# Mutational analysis of a nanobody against an RCK N-terminal domain-containing protein

The target is an RCK N-terminal domain-containing protein from Desulfobulbaceae bacterium A2. Its site combines helix, strand and loop residues, both nonpolar and polar.

Target sequence: MEYSPMHLVFYAAADGEAARGYAKRLQTLPCCGAMIVLPGGCRLNTPRCLELRSGDIIILFAADRAELEGLLASSEIFEGFRVVCVLPDLAPETLHLAGSFNPRFITTVESSLTDLSAVLHKMQLSGRSPPCMSGTSTGEPTCR

Starting nanobody (VHH, 112 residues): EVQLVESGGGLVQAGGSLRLSCVASGIDFSGALLAWYRQPPGNERDWVATIAYDSTGYADSVKGRFTVSRDNAKNTLYLQMNSLEPEDTATYYCWDYYNDIWGQGTLVTVSS

Co-folded model of the target and the binder:
């Protein structure tokens, strides 16, 4: 098969205990063994920080709305990737901000990892095939 | 052809309970982010509750009284409303975040 494994990246708005704790929990999951953890504000702004590819999966983490606003200031660097957001809550203001990332999946910091693990597993399986056009055979609106 | 259809509205006395349903078609329901909003007579739409898989959120005015849930096998979103107050009188709408699609609404009237 002509596709290489997709990258799974954890990108936090701030390098804090909440982000490190959450990333550590994710790293215990089978789907996240090769997950790359990037502290917020550091390296996506450089040409050589990490060579991400179209279709790579980015988990964006924000512990509160201010952190989410900080991620939004650089939202362009996440274009072309499959984004999963870990949000502080599901209030309309938070969801409005998160919309700028066009996320494939939204969860919260308080949620169990069961659903996120299943979603990541499914997304990684689809990344092993040649990229599909949006709206594949099922008319699935979440596939970019 | 994404479609959301609410039902279960009606007249109920204060202190009572009511369960609303929203049946969805044309979407990947298990992966959806769905919400309930309500529009009191003569007022703007207000957020009530949101569910994204096992994550939920509630407006302060309904927390502890209302519960959002879903049944993926039936493609149905629910709103369980307990301890209803006259201020809960509104047309209730379901909303699909990813598709930005609203249902037609179901009227809930709470009498004193």
């Amino acid at each position: 098969m002509e596709y290489s494994p997709m990258h799974l990246v954890f990108y936090a708005a701030a390098d804090g205990e909440a982000a490190r704790g959450y990333a550590k929990r994710l790293q215990t999951l089978p789907c996240c063994g090769a997950m790359i953890v990037l502290p917020g504000g550091c390296r996506l702004n450089t040409p050589r920080c990490l060579e991400l590819r179209s279709g790579d999966i980015i988990i964006l983490f924000a512990a509160d709305r201010a952190e989410l606003e900080g991620l939004l200031a650089s939202s362009e660097i996440f274009e072309g990737f499959r984004v999963v957001c870990v949000l502080p809550d599901l209030a309309p203001e938070t969801l409005h901000l998160a919309g700028s990332f066009n996320p494939r999946f939204i969860t919260t910091v308080e949620s169990s990892l069961t659903d996120l693990s299943a979603v990541l597993h499914k997304m990684q399986l689809s990344g092993r095939s040649p990229p599909c056009m949006s709206g594949t055979s099922t008319g699935e609106p979440t596939c970019r | 052809e994404v479609q959301l259809v609410e039902s279960g509205g009606g007249l109920v006395q204060a202190g009572g309970s009511l369960r609303l349903s929203c049946v969805a078609s044309g979407i990947d329901f298990s992966g959806a982010l769905l919400a309930w909003y309500r529009q009191p007579p003569g007022n703007e739409r207000d957020w009530v509750a949101t569910i994204a898989y096992d994550s939920t959120g509630y407006a302060d005015s309904v927390k502890g009284r209302f519960t959002v849930s879903r049944d993926n096998a039936k493609n149905t979103l629910y709103l369980q409303m307990n301890s209803l107050e006259p201020e809960d009188t509104a047309t209730y709408y379901c909303w699909d975040y990813y598709n930005d699609i609203w249902g037609q609404g179901t009227l809930v009237t709470v009498s004193s």

Numbering is sequential along each chain and follows no antibody scheme. All structures and effects described here are computational predictions and may not match real binding.

In the starting complex, binder Leu33 and Tyr97 lie against target Leu95 and Ile106, while binder Trp47 and Thr50 cover target Leu90 to Pro92. CDR2 also reaches target Ser111, Ser112 and Asp115. Each candidate derives from the template, meaning the best design so far.

## Y53G

Predicted binding improves after Y53G. In CDR2, Tyr53 rests against target Asp115, whereas glycine only grazes it. A bulky ring may be a poor neighbour for this carboxylate, or glycine may let the loop settle more easily. The mutation joins the template.

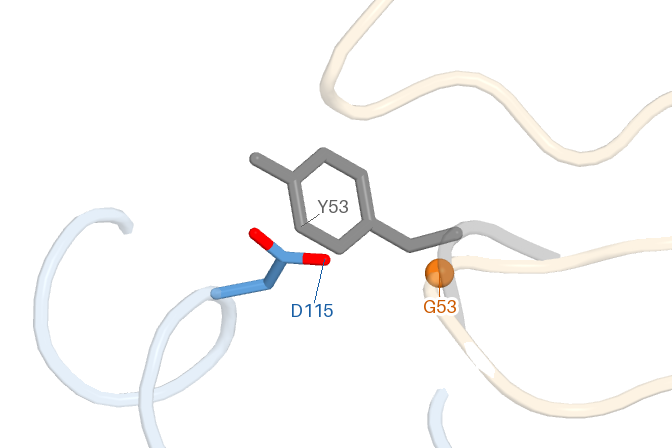
Y53G beside target Asp115, with the old side chain in gray, the new residue in orange and the target in blue. These views use one predicted model apiece and draw its polar contacts as dashes; the text counts only contacts that most of the models share.

## Y97S

If the binder takes on Y97S, its engagement is expected to be severely impaired. Tyr97 in CDR3 contacts target Leu95 and Ile106 and hydrogen-bonds to the backbone of Leu95 and Gly99. With serine, the binder cannot be placed reliably, suggesting that the large side chain anchors it. The template is unchanged.

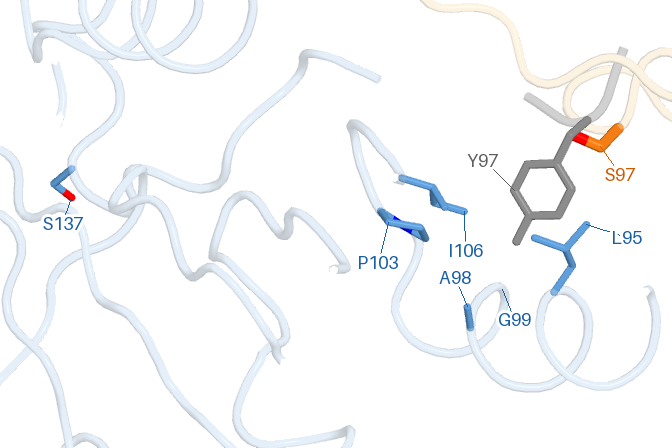
Y97S with target Leu95, Ala98, Gly99, Pro103 and Ile106.

## G31F

As a result of G31F, predicted affinity increases. Gly31 in CDR1 scarcely reaches target Phe105, but phenylalanine lies against Phe105, Asp115, Ala118 and Val119. The ring probably buries a largely nonpolar patch between strand and helix. G31F is carried forward.

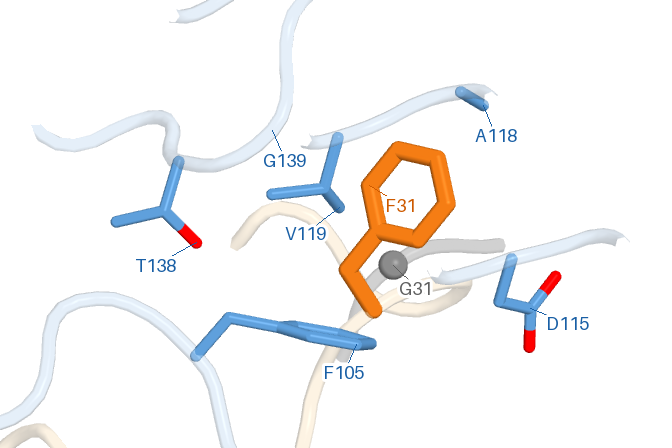
G31F with target Phe105, Asp115, Ala118 and Val119.

## S30G and D54Q

The modelled outcome of S30G with D54Q is a loss of binding. Gly30 gives up a marginal contact with target Asp115. Binder Asp54 touches target Ser111 and hydrogen-bonds to Ser112, whereas Gln54 meets Asp115 and bonds to it through its own backbone. Binder Phe31 and Ala52 also lose packing. Leaving the serines may be costly, although neither mutation is isolated. Both are discarded.

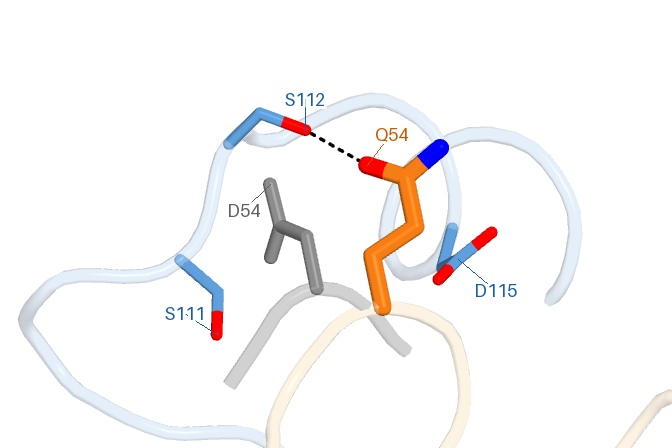
D54Q with target Ser111, Ser112 and Asp115.

## G53A and Y98L

Judged against the template, G53A with Y98L confers greatly diminished predicted binding. Ala53 presses more closely on target Asp115 than glycine does, and binder Phe31 loses that contact. In CDR3, Tyr98 lies on target Phe105 and hydrogen-bonds to the Ile106 backbone, while leucine meets Pro103 and Arg104 instead. Crowding at 53 or the missing ring at 98 could be responsible. Neither is retained.

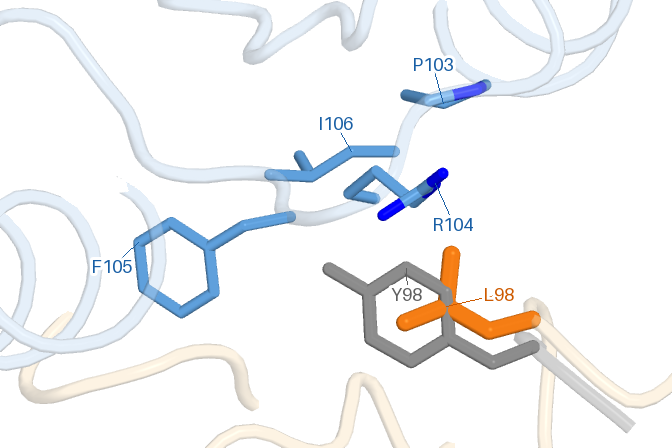
Y98L with target Pro103, Arg104, Phe105 and Ile106.

## Y97D

In the computational screen, Y97D is predicted to weaken binding sharply. Aspartate keeps none of the tyrosine's contacts with target Leu95, Gly99 and Ile106. The binder shifts, losing packing at Phe31, Leu33 and Ala52 and bringing its Asp54 near the like charge of target Asp115. A short, charged group appears ill suited to the nonpolar surface beneath position 97. Tyr97 stays.

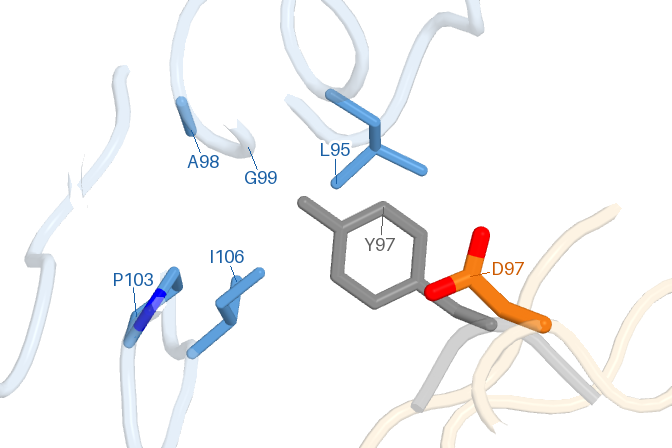
Y97D with target Leu95, Gly99 and Ile106.

## S30Y and T50I

Modelled binding deteriorates markedly after S30Y with T50I. Unlike serine, Tyr30 rests on target Asp115 and hydrogen-bonds to it, while Ile50 keeps threonine's contact with target Leu90. However, the binder moves, and its Phe31, Trp47 and Ala52 part from target Asp115, Ala91 and Leu90, respectively. Added bulk at either position may cost more than the new bond provides. The pair is dropped.

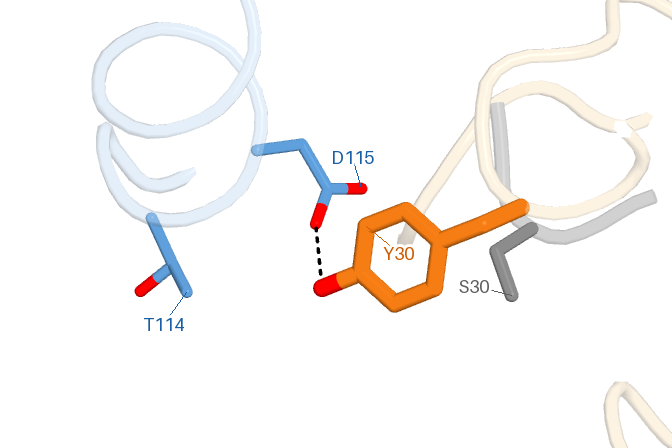
S30Y with target Thr114 and Asp115.

## D54F and Y97G

If the binder takes on D54F and Y97G, its engagement is expected to be greatly impaired. Phe54 leaves target Ser111 and Ser112 for Thr114 and Asp115, and Gly97 makes no lasting contact. A salt bridge from binder Arg70 to target Asp115 also disappears. Given the earlier results at 97, removing that ring could suffice, so the effect of Phe54 is unresolved. The template stands.

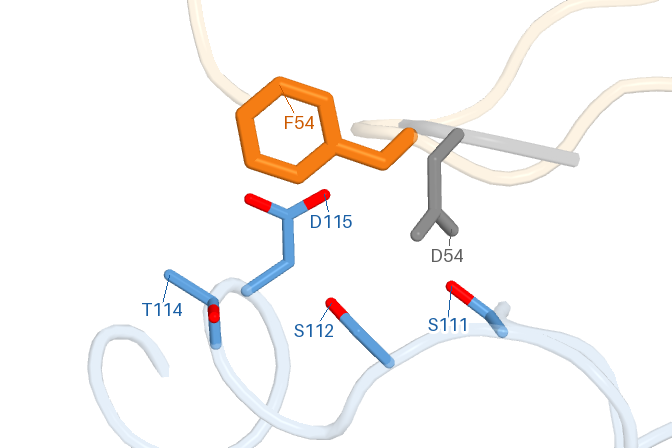
D54F with target Ser111, Ser112, Thr114 and Asp115.

## T50F and D54L

As a result of T50F with D54L, computed affinity decreases steeply. No dependable binding arrangement emerges, so there are no new contacts to interpret. Phenylalanine may be too large for threonine's place beside target Leu90, and a leucine side chain cannot reproduce aspartate's hydrogen bonds to target Ser112. Neither mutation is kept.

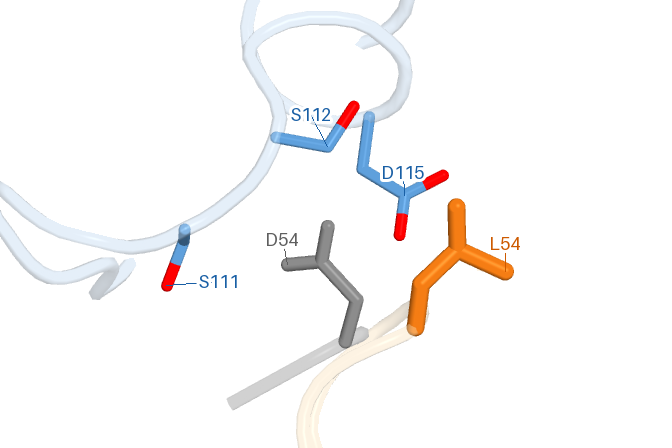
D54L with target Ser111, Ser112 and Asp115.

## Y98F

The predicted outcome of Y98F is no real change in binding. The hydrogen bond to the target Ile106 backbone disappears, but phenylalanine lies along Pro103, Arg104, Phe105 and Ile106. The hydroxyl seems dispensable, perhaps because broader ring packing compensates. The template keeps Tyr98.

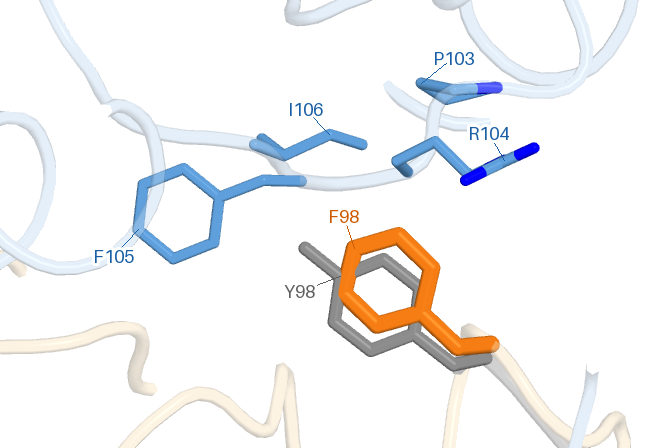
Y98F with target Pro103, Arg104, Phe105 and Ile106.

## T56S

Judged against the template, T56S confers essentially no change in modelled binding. Both side chains merely brush target Leu90, so the methyl group at this CDR2 position probably contributes little. Thr56 remains.

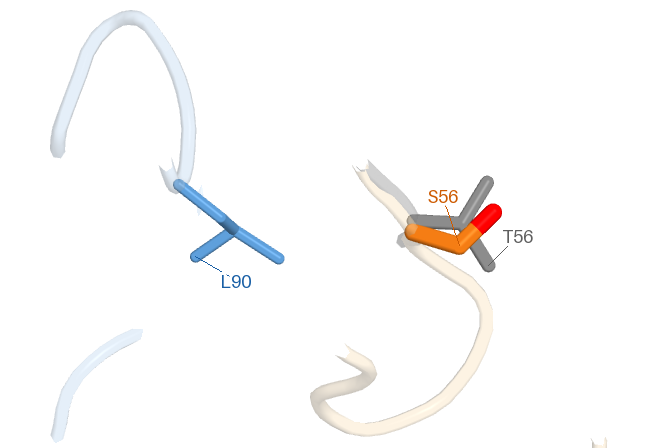
T56S with target Leu90.

## F31Y

In the screen, F31Y is predicted to leave binding about the same. Tyrosine covers target Phe105, Asp115, Ala118 and Val119, as phenylalanine does. The shared ring appears to do the work, with the hydroxyl simply accommodated. Phe31 is retained.

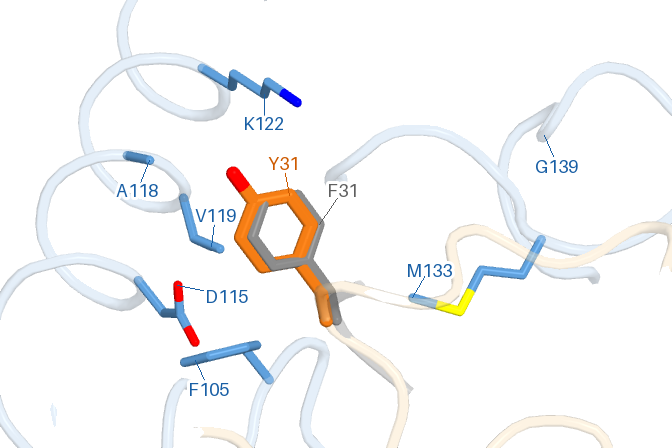
F31Y with target Phe105, Asp115, Ala118, Val119 and Lys122.

## A52L

Predicted binding deteriorates substantially after A52L. Alanine touches target Leu90, and leucine extends to Ile106 and Thr107 as well. Meanwhile, binder Asp54 and Ser55 lose their packing against target Ser111 and Thr108, and binder Arg70 loses its salt bridge to target Asp115. The larger side chain may wedge CDR2 away from its other partners. Ala52 stays.

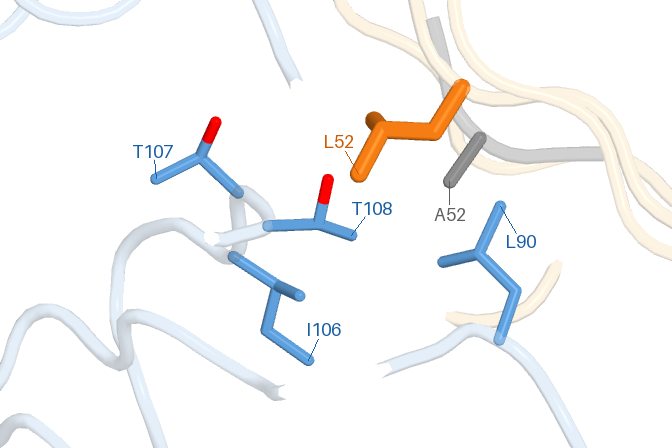
A52L with target Leu90, Ile106, Thr107 and Thr108.

## Y97F

If the binder takes on Y97F, its engagement is expected to be preserved. Phenylalanine forfeits the hydrogen bonds to the target backbone at Leu95 and Gly99 but still rests on Leu95 and Ile106. Set against serine and aspartate, this suggests that the ring matters much more than the hydroxyl. The template keeps tyrosine.

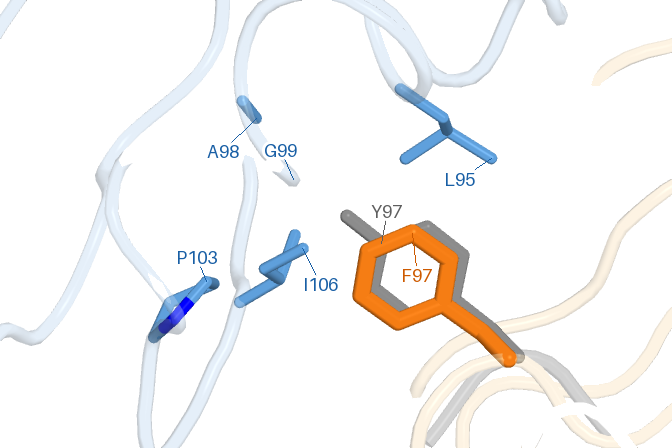
Y97F with target Leu95, Gly99 and Ile106.

## S30R and D100N

As a result of S30R with D100N, predicted affinity increases. Arg30 turns a glancing contact with target Asp115 into a salt bridge. Binder position 100, in CDR3, has no persistent target contact as either residue. The new charge pair is the more evident explanation, but removing a negative charge could also help, and the effects are not separated. Both mutations enter the template.

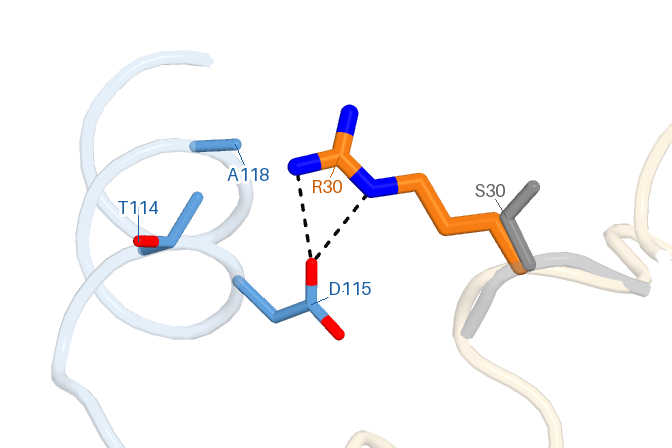
S30R with target Thr114, Asp115 and Ala118.

## D54E

The computed outcome of D54E is no appreciable change in binding. In this template, Asp54 hydrogen-bonds to target Ser111 and to both the side chain and backbone of Ser112. Glutamate keeps only the bond to the Ser112 side chain, so a carboxylate reaching that serine may be enough. Asp54 remains.

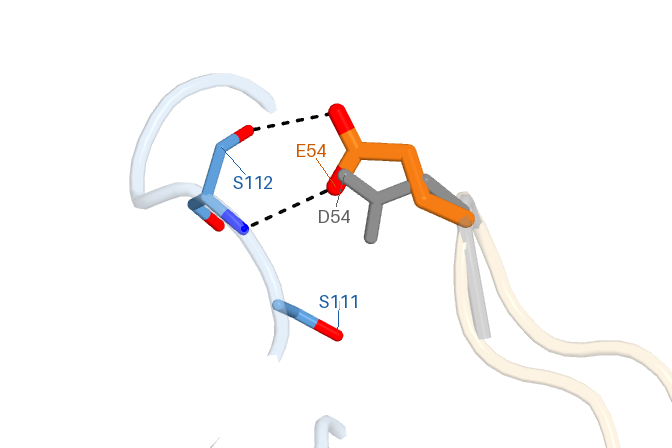
D54E with target Ser111 and Ser112.

## T50V

Judged against the template, T50V confers comparable predicted binding. Valine, similar in shape to threonine, still meets target Leu90, although binder Trp47 and Ala52 lose contact with target Ala91 and Leu90, respectively. Size may matter more here than the hydroxyl. Thr50 is kept.

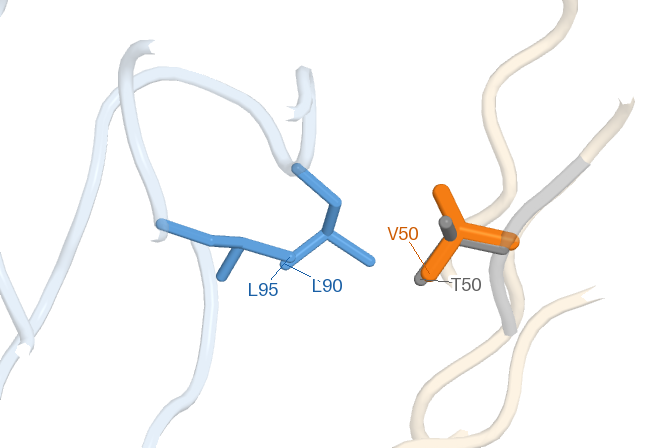
T50V with target Leu90 and Leu95.

## The design with S30R, G31F, Y53G and D100N

The best design overall carries S30R, G31F, Y53G and D100N. It is predicted to bind far better than the starting nanobody, and its interface is modelled with confidence.

Final sequence: EVQLVESGGGLVQAGGSLRLSCVASGIDFRFALLAWYRQPPGNERDWVATIAGDSTGYADSVKGRFTVSRDNAKNTLYLQMNSLEPEDTATYYCWDYYNNIWGQGTLVTVSS

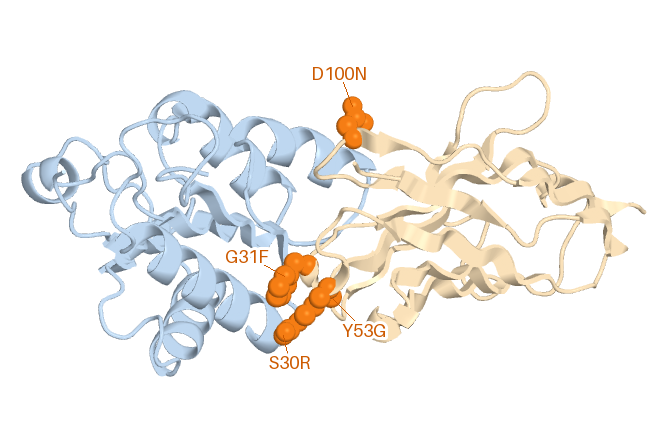
The whole final complex, with the target in pale blue, the binder in pale orange and the side chains that differ from the start as orange spheres.

## What the predictions favor

The predictions favor aromatic rings at binder positions 31, 97 and 98. Position 31 covers target Phe105, Ala118 and Val119, position 97 covers Leu95 and Ile106, and position 98 lies along the strand at Phe105. Phenylalanine and tyrosine serve about equally at each. Binder Leu33 and Trp47 extend this nonpolar face, though neither is varied.

Around these rings, the favored design has complementary polar groups. Binder Arg30, introduced together with Asn100, pairs with target Asp115, and binder Asp28 pairs with target Lys122. Aspartate or glutamate at binder position 54 suits target Ser112, while binder Ser55 hydrogen-bonds to target Thr108 and Ser111. The CDR2 residues just before them are best kept compact, with threonine or valine at 50, alanine at 52 and glycine at 53.

The clearest changes to avoid are serine or aspartate at 97 and leucine at 52. Larger residues at 50, uncharged replacements at 54 and leucine at 98 also accompany predicted losses, but appear only in paired mutations. A new local contact is not sufficient by itself, and the predictions disfavor added bulk that displaces neighbouring contacts.